Designing a minibinder against the ubiquinol-cytochrome c reductase iron-sulfur subunit

The surface this binder covers is an exposed β-strand edge, flanked by loops and a short helix, on the ubiquinol-cytochrome c reductase iron-sulfur subunit from Mesorhizobium. Such an edge offers backbone groups that another strand can pair with. All structures and binding effects described here are computed rather than measured.

Target sequence: MFGHQTRKVDPIEVDASSLTSGTSLVVTWRDKRVVVRHRTEKEGKDGEAVNLADLKDPIARNANLPADAPATDANRAAPGKEAWIVMVQICTHLGCIPVGQEGDAGGWLCPCHGSQYDGAGRIRKGPAPENMAVPVFQFIPNTKIRIG

Starting minibinder, 73 residues: DEEEYYDLIFRLIDRGNNYYFNAEDPDGRLVLEIQVDKEYKKDTLTNAKEKLKDADEFNKKIYKELIKKLEAA

In silico complex, binder last:
Amino acid sequence: MFGHQTRKVDPIEVDASSLTSGTSLVVTWRDKRVVVRHRTEKEGKDGEAVNLADLKDPIARNANLPADAPATDANRAAPGKEAWIVMVQICTHLGCIPVGQEGDAGGWLCPCHGSQYDGAGRIRKGPAPENMAVPVFQFIPNTKIRIG
Amino acid sequence: DEEEYYDLIFRLIDRGNNYYFNAEDPDGRLVLEIQVDKEYKKDTLTNAKEKLKDADEFNKKIYKELIKKLEAA
Repeated sequence: MFGHQTRKVDPIEVDASSLTSGTSLVVTWRDKRVVVRHRTEKEGKDGEAVNLADLKDPIARNANLPADAPATDANRAAPGKEAWIVMVQICTHLGCIPVGQEGDAGGWLCPCHGSQYDGAGRIRKGPAPENMAVPVFQFIPNTKIRIG
Repeated sequence: DEEEYYDLIFRLIDRGNNYYFNAEDPDGRLVLEIQVDKEYKKDTLTNAKEKLKDADEFNKKIYKELIKKLEAA
């Protein structure tokens, strides 16, 4: 599952069948850290249970959806593949790298200023202003994810 | 022609509830990182061993190292 050309902008392909539940893969795409995570059942259920009114950033920030799409768990995940999160794993505050499975929100903790993201990468606490961005991507046959 | 064979540097980092498997090229650039939930280590190993059977040259290298390091962890 190797990204190859440093100058090649698009696309990169990832084999989703290599990622069992609870596994994340990080690749470099357009000089950005992109995580592909196969969430556990608990992470998915916790994400679905979040009330939209409690979100700090109510916008999905998903390049595959209309610009005003709400930040539901479904709109953060892959359609028809709700366990899967694909996103730019870079804190929206000042660009530090959030650490997975840490913090109080069941997702990512940014060590620089304490921003906490939930299991769908939605900002829940701290100075970061936006959810981590979901890039253009799609599931393609058989079991591949194309980013870009 | 964008598939390149690298002399990759592999590390496994044990932190919290996860293992982090890193593959870097000789320039220190991240080629990939695999985060493995310790609770699901066995499932990850089983899957990696299955995927190894049909992997291309690059992915064989990744799976062999991942398996080796996870089994030693």

At the start, the binder's third strand lies along that edge, its E33, Q35 and D37 making backbone hydrogen bonds with target V26, S24 and G22. The binder's first helix reaches target D15, S17, T20 and T23, and its second meets target M1 and S18. Each step mutates the best design so far, called the baseline. Residues belong to the binder unless marked as the target's.

Step 1. What happens with L32→R in the third strand and K51→Q in the first helix?

Result: A large predicted loss. The variant cannot be placed reliably on the target. L32 lies against target L25 in the baseline, while K51 forms a salt bridge with target D15 and a hydrogen bond with target S17. Charging a greasy contact or neutralizing the lysine could each be responsible.

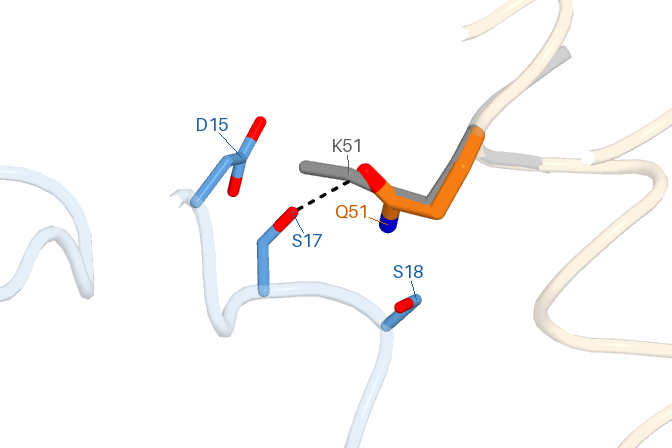
K51→Q beside target D15, S17 and S18, with the old side chain gray, the new one orange and target residues blue. These views use one predicted model apiece and draw its polar contacts as dashes; the text counts only contacts that most of the models share.

Step 2. How about Y20→S in the second strand, with R29→K in a loop?

Result: This is a much poorer predicted binder. Y20 only grazes target V99 and G100, as R29 does target D31, so their contacts do not explain why the variant has no dependable binding arrangement.

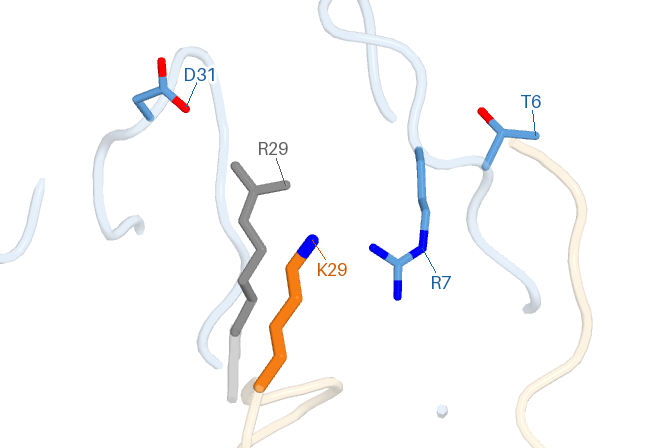
R29→K with target T6, R7 and D31.

Step 3. What do F58→D and N59→F do in the second helix?

Result: They are predicted to diminish binding sharply. In the baseline, F58 rests against target M1 and N59 has no regular partner. The variant's placement is uncertain. Trading an aromatic ring for a carboxylate may be costly, but so may the added bulk next door.

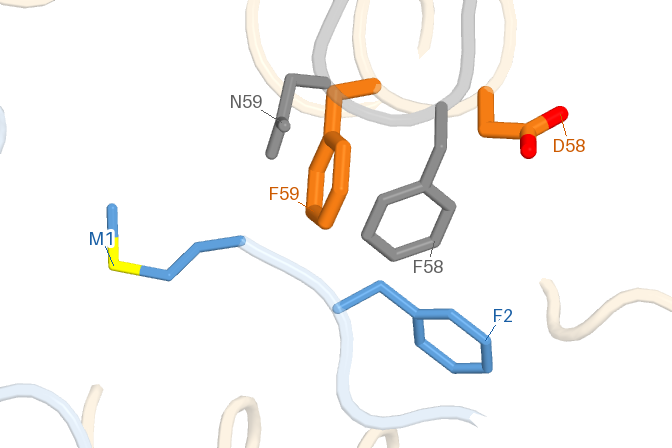
F58→D and N59→F near target M1 and F2, with the variant superimposed on the earlier pose.

Step 4. What follows from Y6→D in the opening loop and D37→E in the third strand?

Result: The pair is expected to hurt. The longer glutamate forms a salt bridge with target R37, but it approaches the like charge of target E43 and loses the backbone hydrogen bond to target G22. Q35 also loses its packing against target S24, while N59 picks up target M1. Position 6 has no lasting target contact either way, though it could matter to the fold.

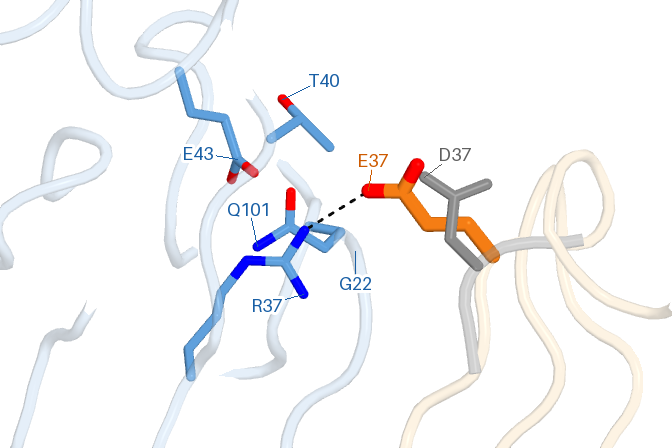
D37→E among target G22, R37, T40, E43 and Q101.

Step 5. And E3→M in the opening loop, together with F58→I?

Result: Predicted binding is essentially unchanged. Position 3 gives up a faint contact with target F2, and position 58 no longer rests on target M1. Neither contact appears essential in this design, and the starting sequence remains the baseline.

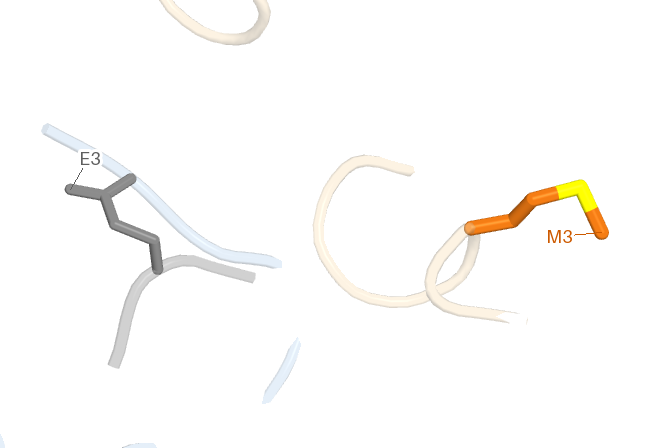
E3→M with the old binder superimposed on the new pose and no target residue near enough to draw.

Step 6. What comes of Q35→N in the third strand and T44→L in the first helix?

Result: A predicted gain, and both mutations enter the baseline. N35 keeps the backbone hydrogen bond to target S24. Leucine replaces threonine's hydrogen bond to target T23 with packing, which the methyl group of that target residue may favor. Elsewhere, D37 gains a salt bridge with target R37 and Y40 meets target S21. Neither mutation can be credited alone.

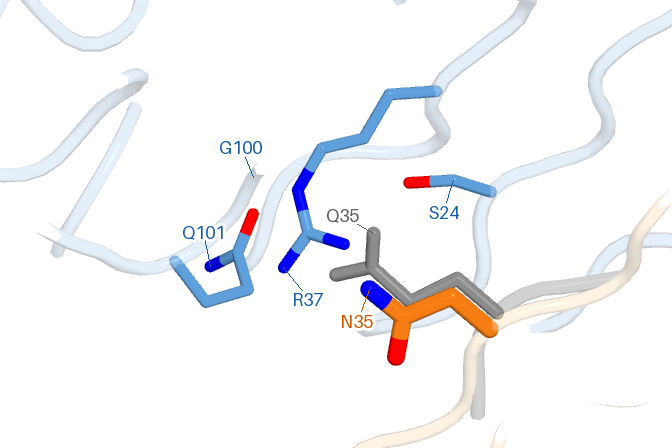
Q35→N with target S24, R37, G100 and Q101.

Step 7. What does L32→R do by itself?

Result: It is expected to hurt badly. Leucine only brushes target L25, V26 and V27 here, whereas arginine presses against target L25 and V27. The binder shifts, gaining packing along the strand but losing K51's links to target D15 and S17. Accommodating a long, charged side chain seems to pull the first helix off its partners.

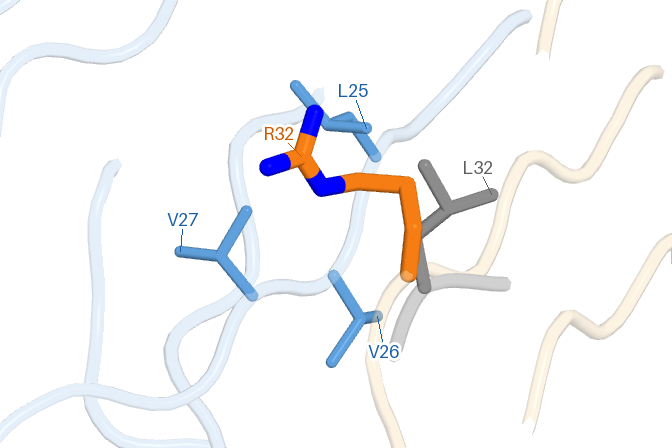
L32→R beside target L25, V26 and V27.

Step 8. How does the neighboring mutation E33→F fare?

Result: Predicted binding falls steeply. E33 pairs its backbone with target V26, and in the starting design it also forms a salt bridge with target R33. Phenylalanine could in principle keep the backbone bond, so lost charge or added bulk is the likelier cause, though no trustworthy complex emerges to show it.

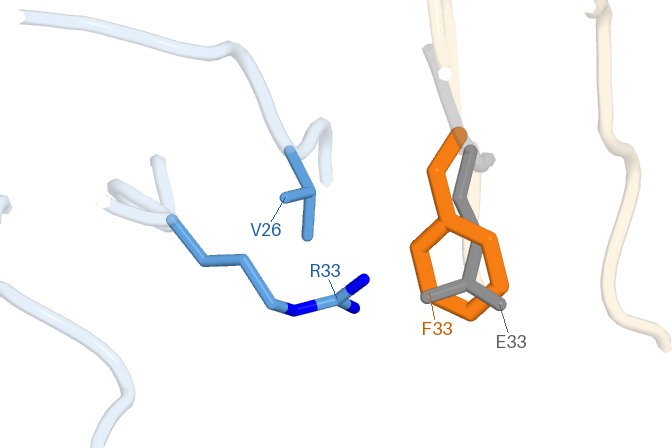
E33→F with target V26 and R33.

Step 9. What if D37→E is paired with Y40→A in the first helix?

Result: This is a better predicted binder, and it becomes the baseline. E37 retains the backbone bond to target G22 and the salt bridge with target R37, despite nearby target E43. Alanine gives up most of tyrosine's contact with target S21, G22 and T40. Farther away, E3 and Y5 gain backbone hydrogen bonds with target R7 and Q5, and L30 settles against target V26. D37→E also appears in step 4's loss, so its companion mutation or the changed baseline probably matters.

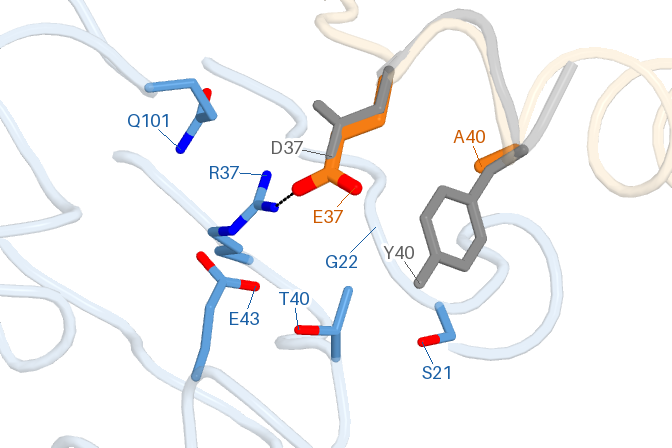
D37→E and Y40→A among target S21, G22, R37, T40 and E43.

Step 10. What is the effect of E2→Y, near the binder's amino terminus?

Result: A heavy predicted loss. E2 sits against target T6, but tyrosine finds no stable partner, and the backbone bonds from E3 and Y5 to target R7 and Q5 disappear. A single mutation appears to loosen the whole terminal segment.

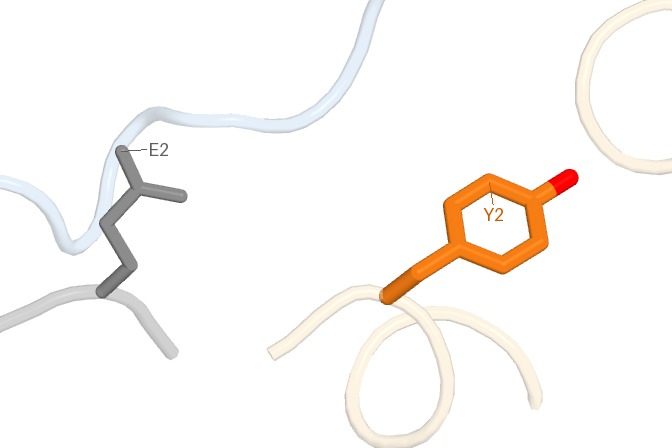
E2→Y with the old binder superimposed on the new pose and no target residue within drawing range.

Step 11. What about L30→F in the loop before the third strand, plus A48→L in the first helix?

Result: Together they are predicted to diminish binding greatly. L30 nestles against target V26 and R33 and makes a backbone hydrogen bond to target T28, while phenylalanine meets target Q5 instead. L48 adds a glancing contact with target S18, and the helix gains hydrogen bonds, but E3 and Y5 lose their backbone pairing. This step cannot separate the two mutations.

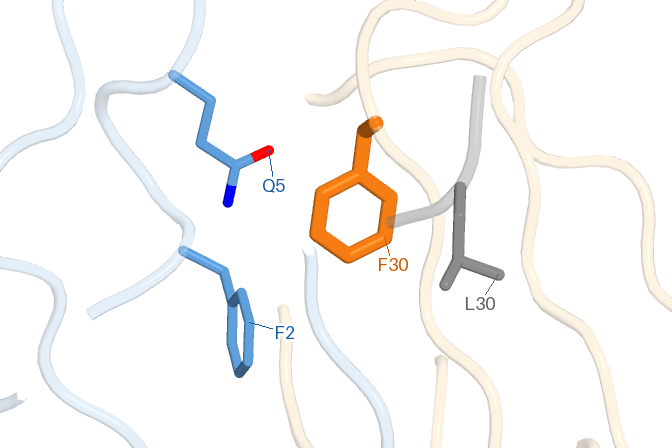
L30→F near target F2 and Q5, with the old binder superimposed on the new pose.

Step 12. How does L30→F do alongside V36→A in the third strand?

Result: The variant is a far poorer predicted binder. Its position on the target is unresolved. V36 only skims target G22 and T23, which casts suspicion on position 30, although alanine also favors strand structure less than valine does.

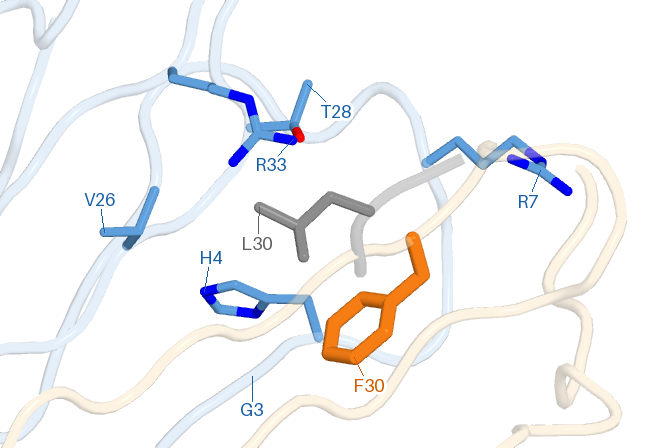
L30→F near target V26, T28 and R33, with the double variant superimposed on the earlier pose.

Step 13. And L30→F alone?

Result: A large predicted loss, now attributable to this mutation. No reliable complex forms in the model. Both side chains are hydrophobic, so the site by target V26, T28 and R33 probably suits leucine's shape better than a broad, rigid ring.

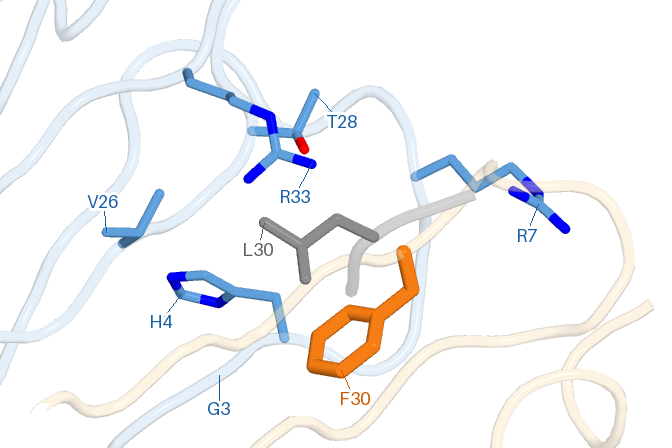
L30→F near target V26, T28 and R33, with the single variant superimposed on the earlier pose.

Step 14. What happens when L30→F and L32→R are combined?

Result: The combination is expected to hurt severely. It replaces both the leucine beside target V26 and R33 and the one that now touches target F2. The binder's placement is again uncertain, with no sign that either mutation compensates for the other.

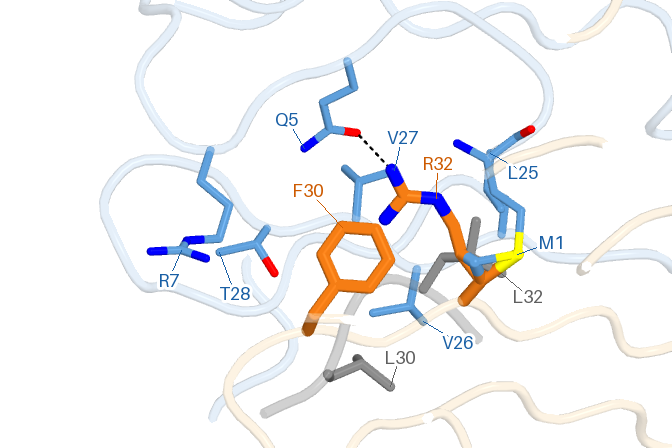
L32→R and L30→F with target M1, Q5, R7 and L25 through T28.

Step 15. How does L32→R alone behave on the present baseline?

Result: It makes a much poorer predicted binder. Arginine exchanges leucine's contact with target F2 for target L25 and V27, and I34 likewise moves from target F2 to target L25. N47 loses its hydrogen bond to target S17, and F58 leaves target G3. As in step 7, local packing seems to come at the expense of helix contacts.

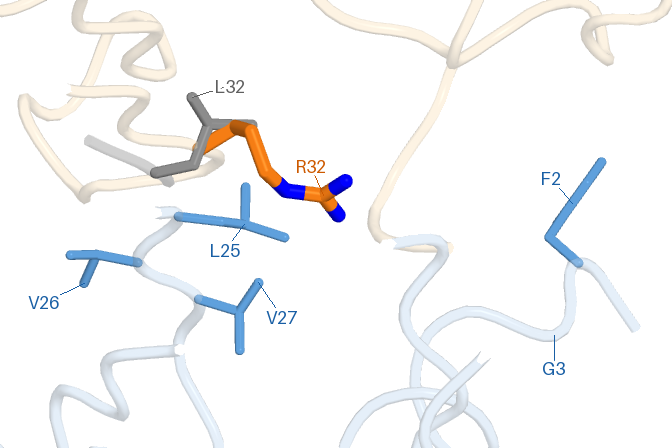
L32→R among target F2, G3, L25, V26 and V27.

Step 16. What does F21→L do in the second strand?

Result: It is predicted to boost binding and joins the baseline. Neither side chain has a persistent target contact, so the effect is presumably indirect. R15 gains packing with target V99 and N18 a hydrogen bond to target Q101, while Y20 loses its bond to target G100 and E33 its packing with target V26. The smaller residue may let the sheet settle differently against the target loop.

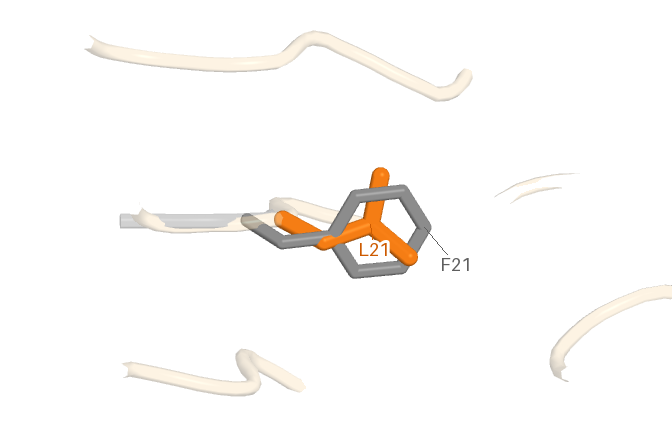
F21→L, with no target residue close enough to be shown.

Step 17. With L21 in place, what does L32→R do?

Result: Once more, a large predicted loss. Leucine lies against target F2 and L25, whereas arginine contacts target L25 and V27 and comes near the positive charge of target R7. The binder's amino terminus gains contacts, but D25 loses its salt bridge with target R7, I34 leaves target F2, and R15 leaves target V99. Repulsion may contribute here, though a poor fit in a hydrophobic site would better explain the repeated losses.

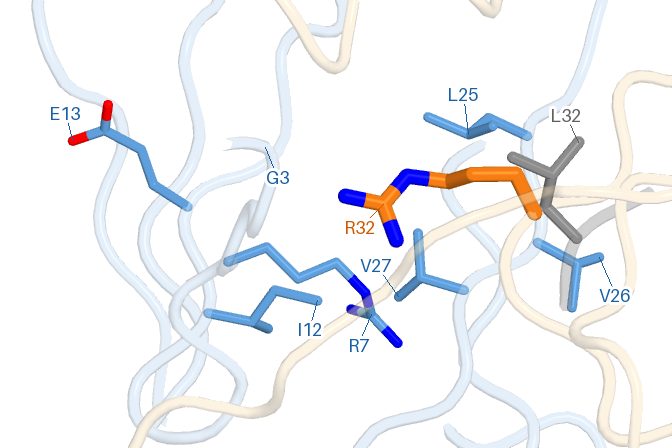
L32→R with target G3, R7, L25, V26 and V27.

Step 18. What comes of L45→I in the first helix and F58→I in the second?

Result: The pair is predicted to diminish binding strongly. No dependable pose is found. F58 now lies along target G3, H4 and Q5, while L45 has no consistent target contact. F58→I is tolerated in step 5, so either the ring matters more in this baseline or the β-branched isoleucine at 45 disturbs the fold, or both.

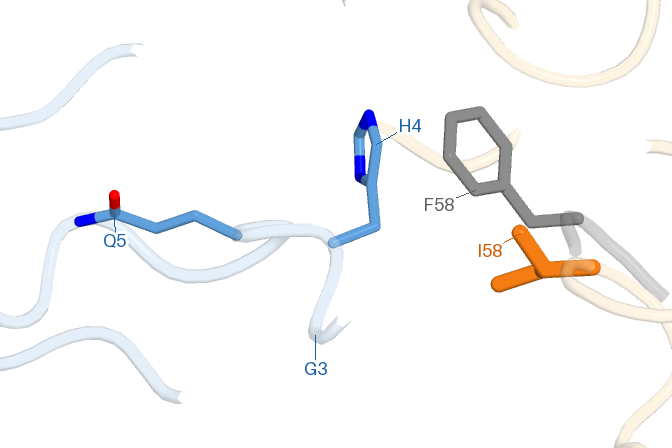
F58→I beside target G3, H4 and Q5.

The best design overall is that of step 16, which carries F21→L, Q35→N, D37→E, Y40→A and T44→L. It is a far better predicted binder than the start, and its interface is modelled with confidence.

Final sequence: DEEEYYDLIFRLIDRGNNYYLNAEDPDGRLVLEINVEKEAKKDLLTNAKEKLKDADEFNKKIYKELIKKLEAA

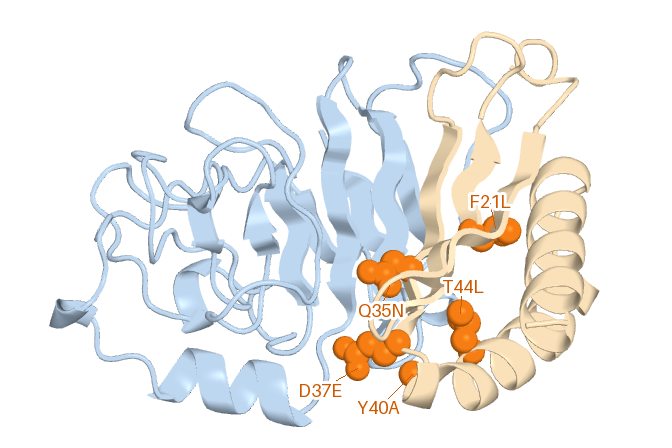
The whole final complex, with the target pale blue, the binder pale orange and side chains that differ from the start as orange spheres.

So what does this target want? The predictions favor a strand whose positions 33, 35 and 37 pair with the backbone of target V26, S24 and G22, with acidic side chains at 33 and 37 facing target R33 and R37. They favor leucine at 30, beside target T28 and R33, and at 32, where it joins I34, I62, Y63 and L66 around target F2.

Around that core, the favored design sets hydrophobic L44 against target T23, aromatic F58 along target G3 to Q5, and the backbone of Y5 against target Q5. K51, R15 and D25 supply charges complementary to target D15, E102 and R7. Leucine at 21 is favored in its own right, whereas N35 with L44, and E37 with A40, are supported only as pairs.

The predictions argue most clearly against arginine at 32, phenylalanine at 30 or 33, and tyrosine at 2. They also favor judging a mutation across the whole interface, since new contacts at one position can accompany the loss of others far away.